Substitutions in a nanobody against a HicA family toxin

The surface this nanobody covers combines two helical stretches with a neighbouring loop and its flanking strand residues, mixing small hydrophobic side chains with acidic and basic ones. It belongs to a HicA family toxin of a type II toxin-antitoxin system from Anaerolineae. Nothing here is measured in a lab: every structure and outcome is computed.

Target: MQRVKPRALVRALEKAGFVQQAQRGSHLRLWREADHCLVIVPLHQGRDIPTGTLRSILRDAHISPDEFAALLQK

Starting nanobody: EVQLVESGGGLVQAGGSLRLSCAASGFISSSSINYWYRQAPGKEREWVAAIYPNGFTLYADSVKGRFTISRDNSKNTVYLQMNSLKPEDTAVYYCNVKERDRDGRYQPYWGQGTQVTVSS

Numbering is sequential along each chain, not an antibody scheme. Each step makes substitutions in the baseline, the best binder so far, and is compared with it.

Step 1. S31N in CDR1, with E99Q and R100L in CDR3, is predicted to leave binding about the same. Binder Leu100 loses arginine's hydrogen bond to target His36, but keeps the packing on Asp35 and His36 and the backbone hydrogen bond with Ala34. Binder Asn31 sits closer than serine to target Glu33 and Ala34, while position 99 still only grazes Ala34. The baseline stays.

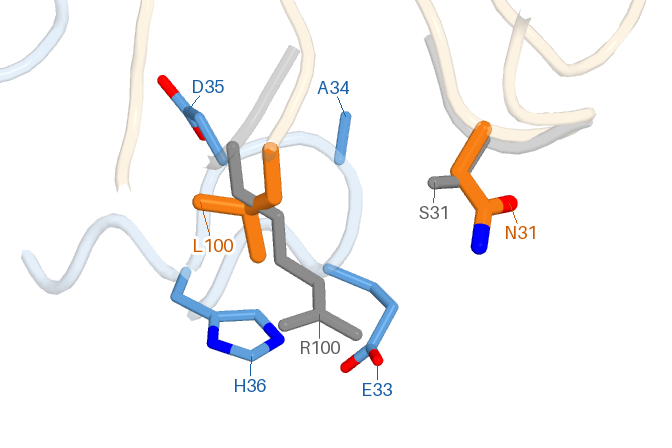
R100L and S31N near target Glu33 to His36, with old side chains gray, new ones orange and target residues blue, as in all close-ups. Throughout, dashed lines are the polar contacts of just the one model drawn; the text goes by what most predictions agree on, which may be fewer bonds.

Step 2. S31N, L58I (CDR2) and R100V together make no appreciable difference to predicted binding. Binder Ile58 rests on the target's helical Ala70 and Leu71, as leucine does, and Asn31 makes only glancing contact. Binder Val100 packs against target Asp35 and His36 but lacks both of arginine's hydrogen bonds. None is kept.

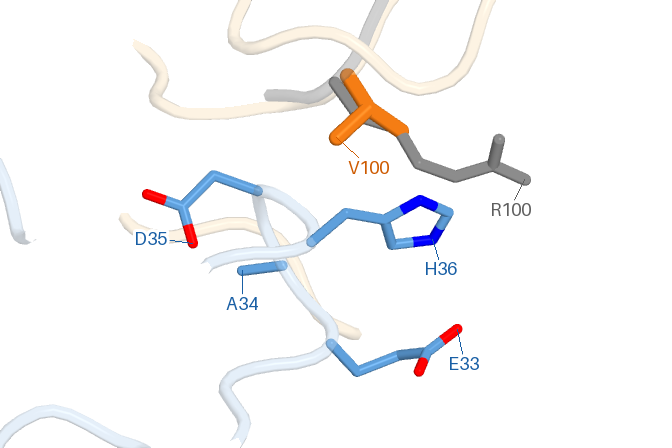
R100V beside target Glu33 to His36.

Step 3. I33G (CDR1), R100E and Y106W (CDR3) are predicted to impair binding, and are dropped. No reliable pose emerges, so only the old contacts can guide us. Glycine removes binder Ile33's packing on target Arg32 and Ala34, glutamate brings negative charge near target Asp35, and tryptophan enlarges a ring lying against Asp35 and His62. Any could contribute.

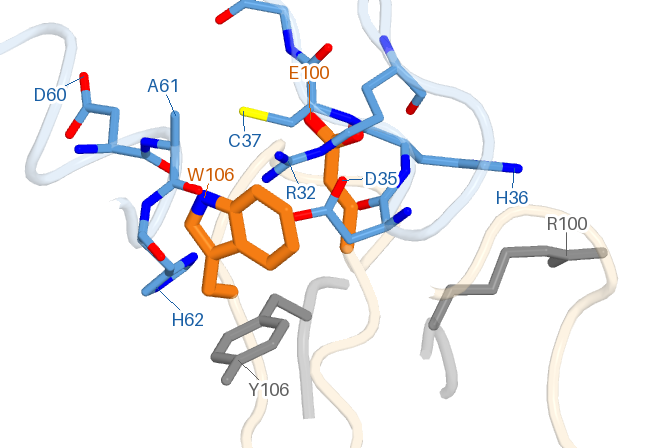
R100E and Y106W laid onto the baseline pose, near target Asp35, His36 and His62.

Step 4. L58F alone is predicted to destabilize the complex severely, leaving the binder without a dependable placement. Binder Leu58 lies against target Ala70 and Leu71, and a larger, rigid ring probably fits poorly against that helix. Leucine stays.

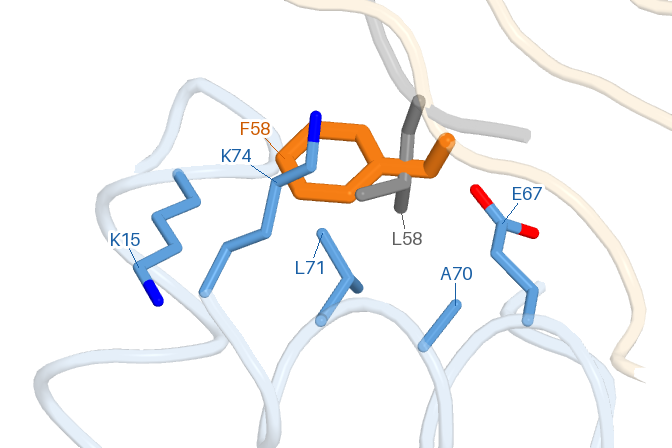
L58F near target Ala70 and Leu71.

Step 5. With R100E alone, predicted binding is greatly impaired and the pose is uncertain. Losing the hydrogen bond to target His36 seems an insufficient reason, since the leucine and valine variants lose it too. More likely, the new carboxylate is repelled by target Asp35. The baseline holds.

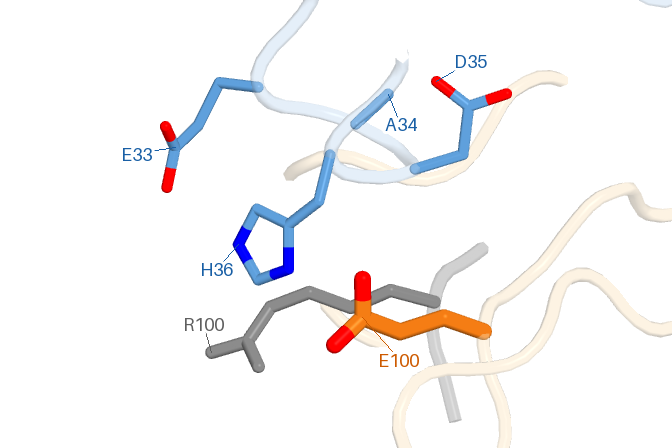
R100E beside target Asp35 and His36.

Step 6. Y35M (CDR1), L58F and G104R (CDR3) are predicted to destabilize the complex greatly, and are discarded. Methionine cannot reproduce the hydroxyl hydrogen bond from binder Tyr35 to target Glu67, and arginine adds bulk where Gly104 skims target Asp35 and His36. With no trustworthy pose, and L58F damaging by itself, their share is unknown.

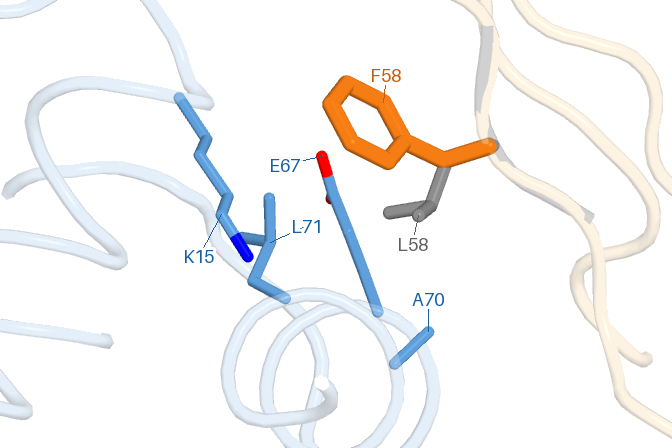
L58F laid onto the baseline pose, near target Ala70 and Leu71.

Step 7. Y52D, F56E and L58I, all in CDR2, are predicted to impair binding heavily. Binder Tyr52 normally packs on target Ala16 and hydrogen-bonds to Glu67, while binder Phe56 lies against target Lys15. Both rings become acids, and Asp52 may repel Glu67, though no firm pose is available to check. The set is dropped.

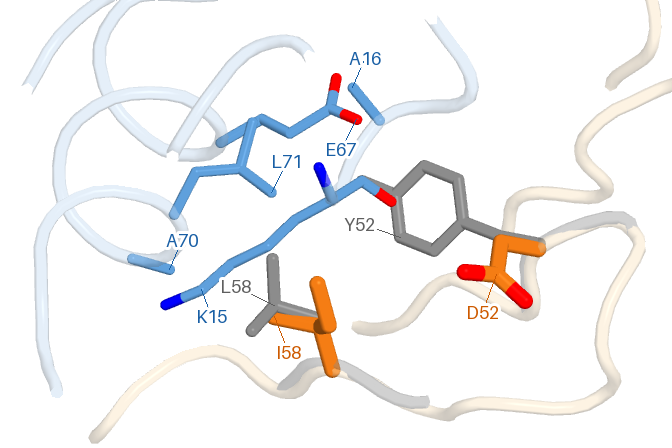
Y52D and L58I laid onto the baseline pose, near target Ala16, Glu67 and Leu71.

Step 8. R100V alone is predicted to improve binding and enters the baseline. Binder Val100 gives up the hydrogen bond to target His36, yet packs on Asp35 and His36 and, unlike in step 2, retains the backbone bond with Ala34. Its compact, branched side chain may steady the loop, although the contacts do not explain the gain.

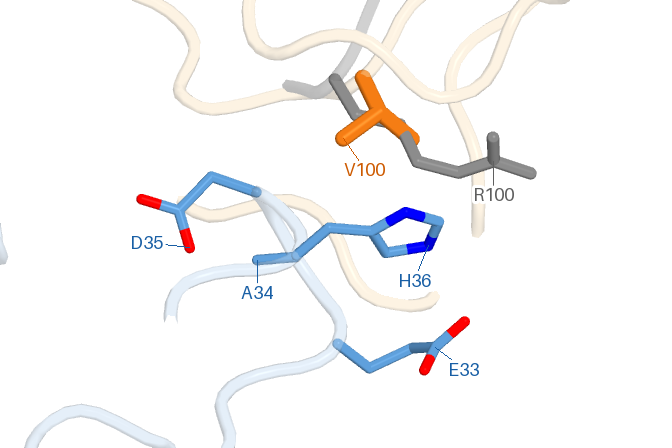
R100V against target Ala34, Asp35 and His36.

Step 9. S31N, K98R (CDR3) and E99Q are predicted to stabilize the complex, and all are carried forward. Binder Arg98 keeps lysine's hydrogen bond to the backbone of target His62, packs on His62 instead of Asp35, and is no longer close to the like-charged Arg32. Binder position 31 shifts from target Glu33 to Ala34, and Gln99 remains peripheral. Less repulsion may help, but no substitution is isolated.

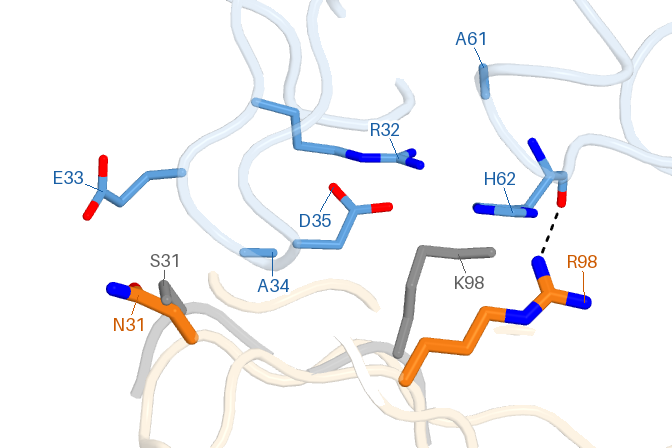
K98R and S31N near target Arg32, Ala34 and His62.

Step 10. Y52L, L58F and Y106S bring a large predicted destabilization, with no convincing pose. The binder loses the Tyr52 hydroxyl that bonds to target Glu67 and the Tyr106 ring that covers Asp35 and His62. L58F could account for the result unaided. The baseline is unchanged.

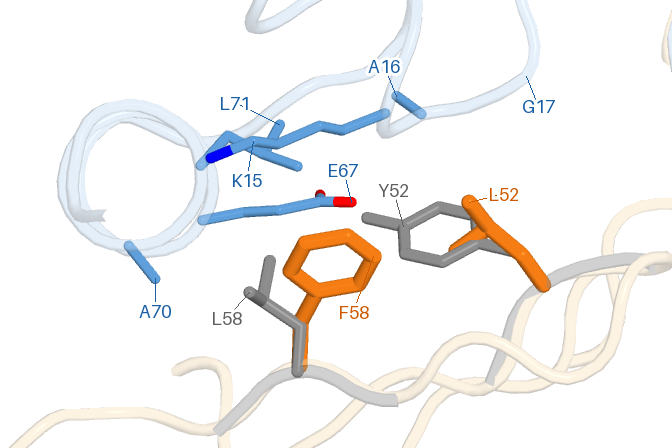
Y52L and L58F laid onto the baseline pose, near target Ala16, Glu67 and Leu71.

Step 11. I33A is predicted to impair binding sharply. Binder Ile33 packs against target Arg32 and Ala34, whereas alanine makes no lasting contact. Elsewhere, binder Arg98 loses its packing on target His62, and Tyr52 gains some on Leu71. Isoleucine's hydrophobic bulk appears to support the interface, and it stays.

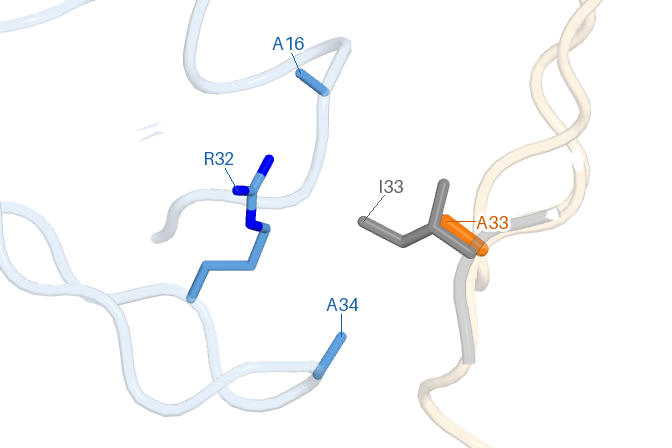
I33A near target Arg32 and Ala34.

Step 12. Y35S is predicted to destabilize the complex markedly and is rejected. Serine has a hydroxyl but apparently lacks the reach, so the binder loses tyrosine's hydrogen bond and packing with target Glu67. Binder Arg98 forms a salt bridge with Glu67 and stops packing on His62, an exchange that does not make up the loss.

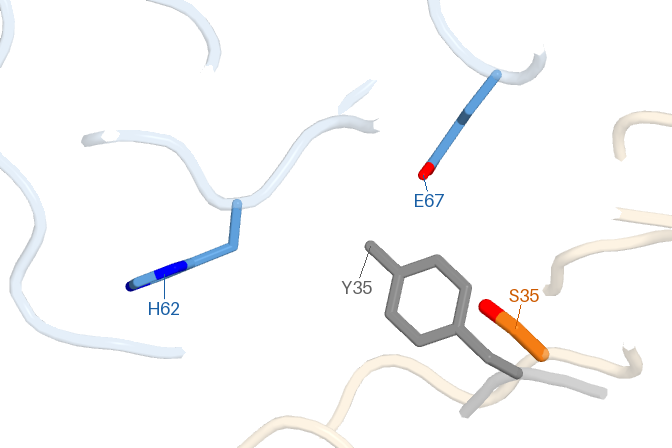
Y35S near target His62 and Glu67.

Step 13. Y35V, A50R (CDR2) and Y106Q leave predicted stability essentially level. Binder Val35 loses target Glu67, but Arg50 packs on it and forms a salt bridge where alanine hardly reaches, plausibly compensating. Binder Gln106 leaves target His62, packs on Asp35 and bonds to its backbone. CDR2 gains contacts with target Glu14, Lys15 and Leu71, while binder Asn31 and Trp47 lose Ala34 and Ala70, respectively. The baseline stands.

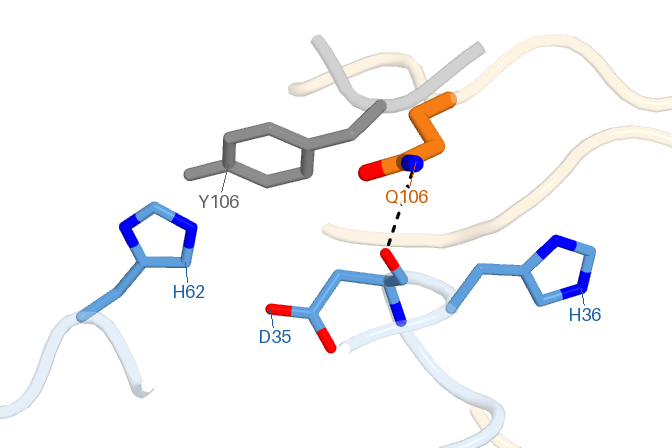
Y106Q near target Asp35, His36 and His62.

Step 14. Y106P is predicted to improve binding greatly and joins the baseline. Binder Pro106 only brushes target Asp35, giving up tyrosine's packing there and on His62. Binder Arg98 now forms a salt bridge with Asp35 and hydrogen-bonds to the His62 side chain instead of its backbone. Removing the large ring may make room for arginine, and proline may stiffen CDR3.

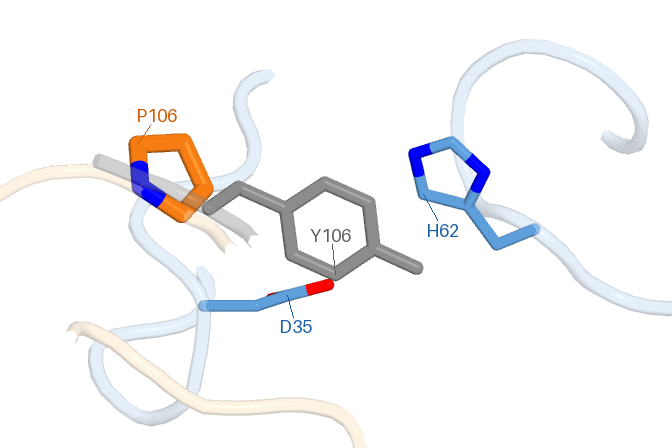
Y106P near target Asp35 and His62.

Step 15. S32A (CDR1), F56H and Q107A (CDR3) are predicted to impair binding, and are not kept. Binder positions 32 and 107 make no sustained target contact before or after. Binder His56 loses phenylalanine's packing on target Lys15, while Arg98 gains packing on Asp35. The lost contact may matter, but so may changes in loop shape.

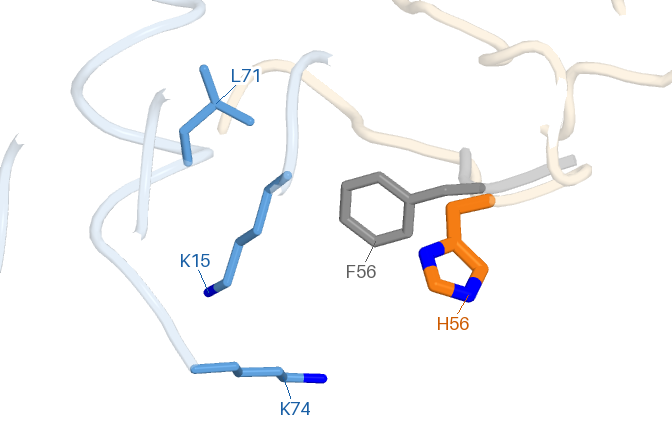
F56H near target Lys15 and Leu71.

Step 16. P53G (CDR2), F56H and L58A are predicted to stabilize the complex and are adopted. Here binder His56 does pack on target Lys15, so histidine's contact depends on context. Gly53 loses proline's faint touch on target Ala34, and Ala58 makes only light contact with Ala70 and Leu71. Binder Tyr52 gains packing on Leu71, and Asn54 bonds to the backbones of target Glu14 and Lys15. Added flexibility and reduced bulk may together let CDR2 settle closer.

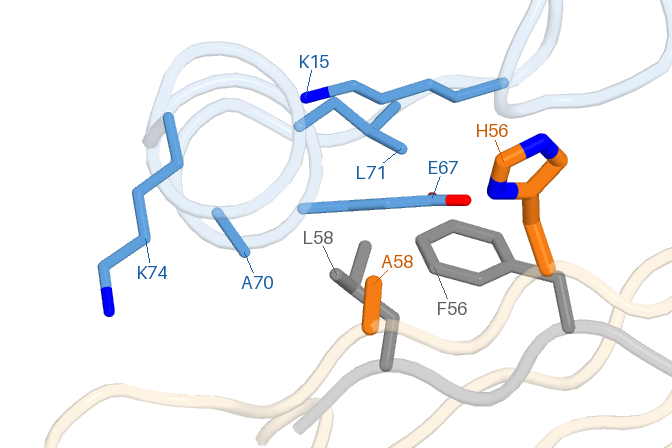
L58A and F56H near target Lys15, Ala70 and Leu71.

Step 17. For Y35W, Y52L and G104N, the prediction is severely impaired binding with no reliable pose. Both binder hydroxyls bonding to target Glu67 disappear, a plausible cause. Leucine may also fill the space at target Ala16 and Leu71 less well, and asparagine adds a side chain near His36. The baseline remains.

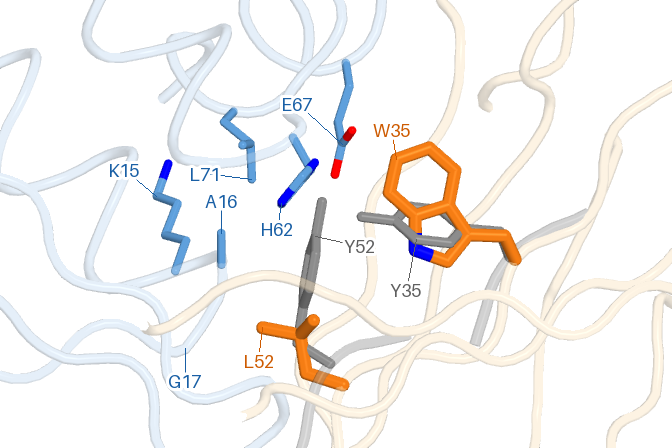
Y52L and Y35W laid onto the baseline pose, near target Ala16, Glu67 and Leu71.

Step 18. I33D, Y52G and Q99N are predicted to destabilize the complex strongly, and are dropped. The pose is unresolved. Aspartate replaces hydrophobic packing on target Arg32 and Ala34 with a charge, and glycine removes the side chain contacting target Ala16, Glu67 and Leu71. Both probably matter more than shortening the binder's peripheral Gln99.

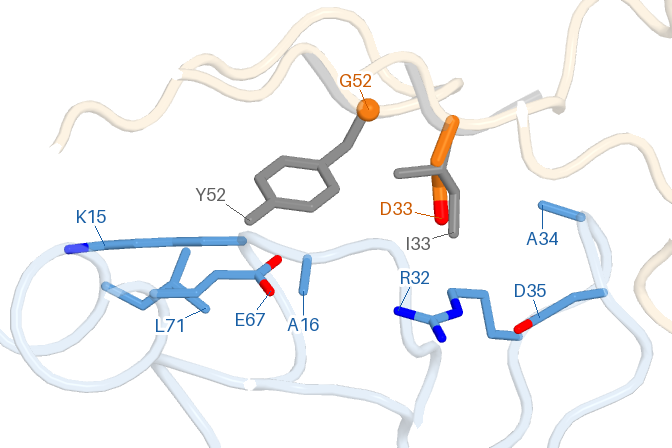
I33D and Y52G laid onto the baseline pose, near target Ala16, Arg32, Ala34 and Glu67.

The best design is the baseline from step 16, carrying S31N, P53G, F56H, L58A, K98R, E99Q, R100V and Y106P. It is predicted to bind far better than the start, with a confidently modelled interface.

Final nanobody: EVQLVESGGGLVQAGGSLRLSCAASGFISSNSINYWYRQAPGKEREWVAAIYGNGHTAYADSVKGRFTISRDNSKNTVYLQMNSLKPEDTAVYYCNVRQVDRDGRPQPYWGQGTQVTVSS

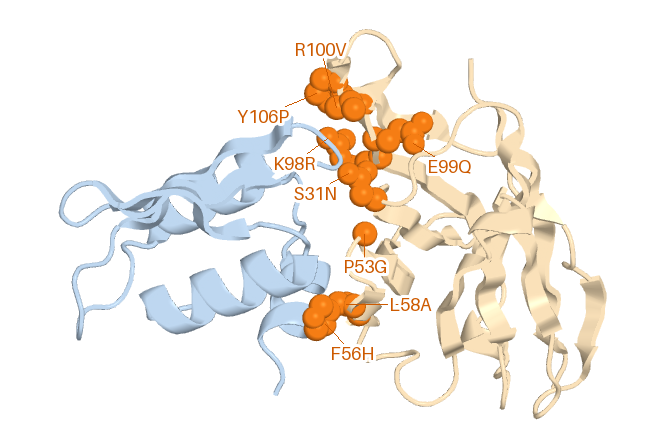
The final complex, target pale blue and binder pale orange, with side chains that differ from the start as orange spheres.

Along the target's helices, the predictions favor hydrogen-bond donors that reach Glu67: binder Tyr35 and Tyr52, with Arg50 a possible stand-in for Tyr35. In CDR2, they favor a ring at 56 against target Lys15, Asn54 bonding to the nearby backbone, and a small or aliphatic residue at 58. In the binder's framework, Trp47 covers target Asp66, Glu67 and Ala70, while Asp61 and Lys64 bond to target Gln73, though none is varied here.

Around the target's loop, the predictions favor hydrophobic bulk at binder position 33, a compact uncharged residue such as valine at 100, and proline at 106 alongside an Arg98 that engages target Asp35 and His62. They disfavor shrinking Ile33, leaving target Glu67 short of partners, putting phenylalanine at binder position 58, and placing an acid at 100 beside target Asp35.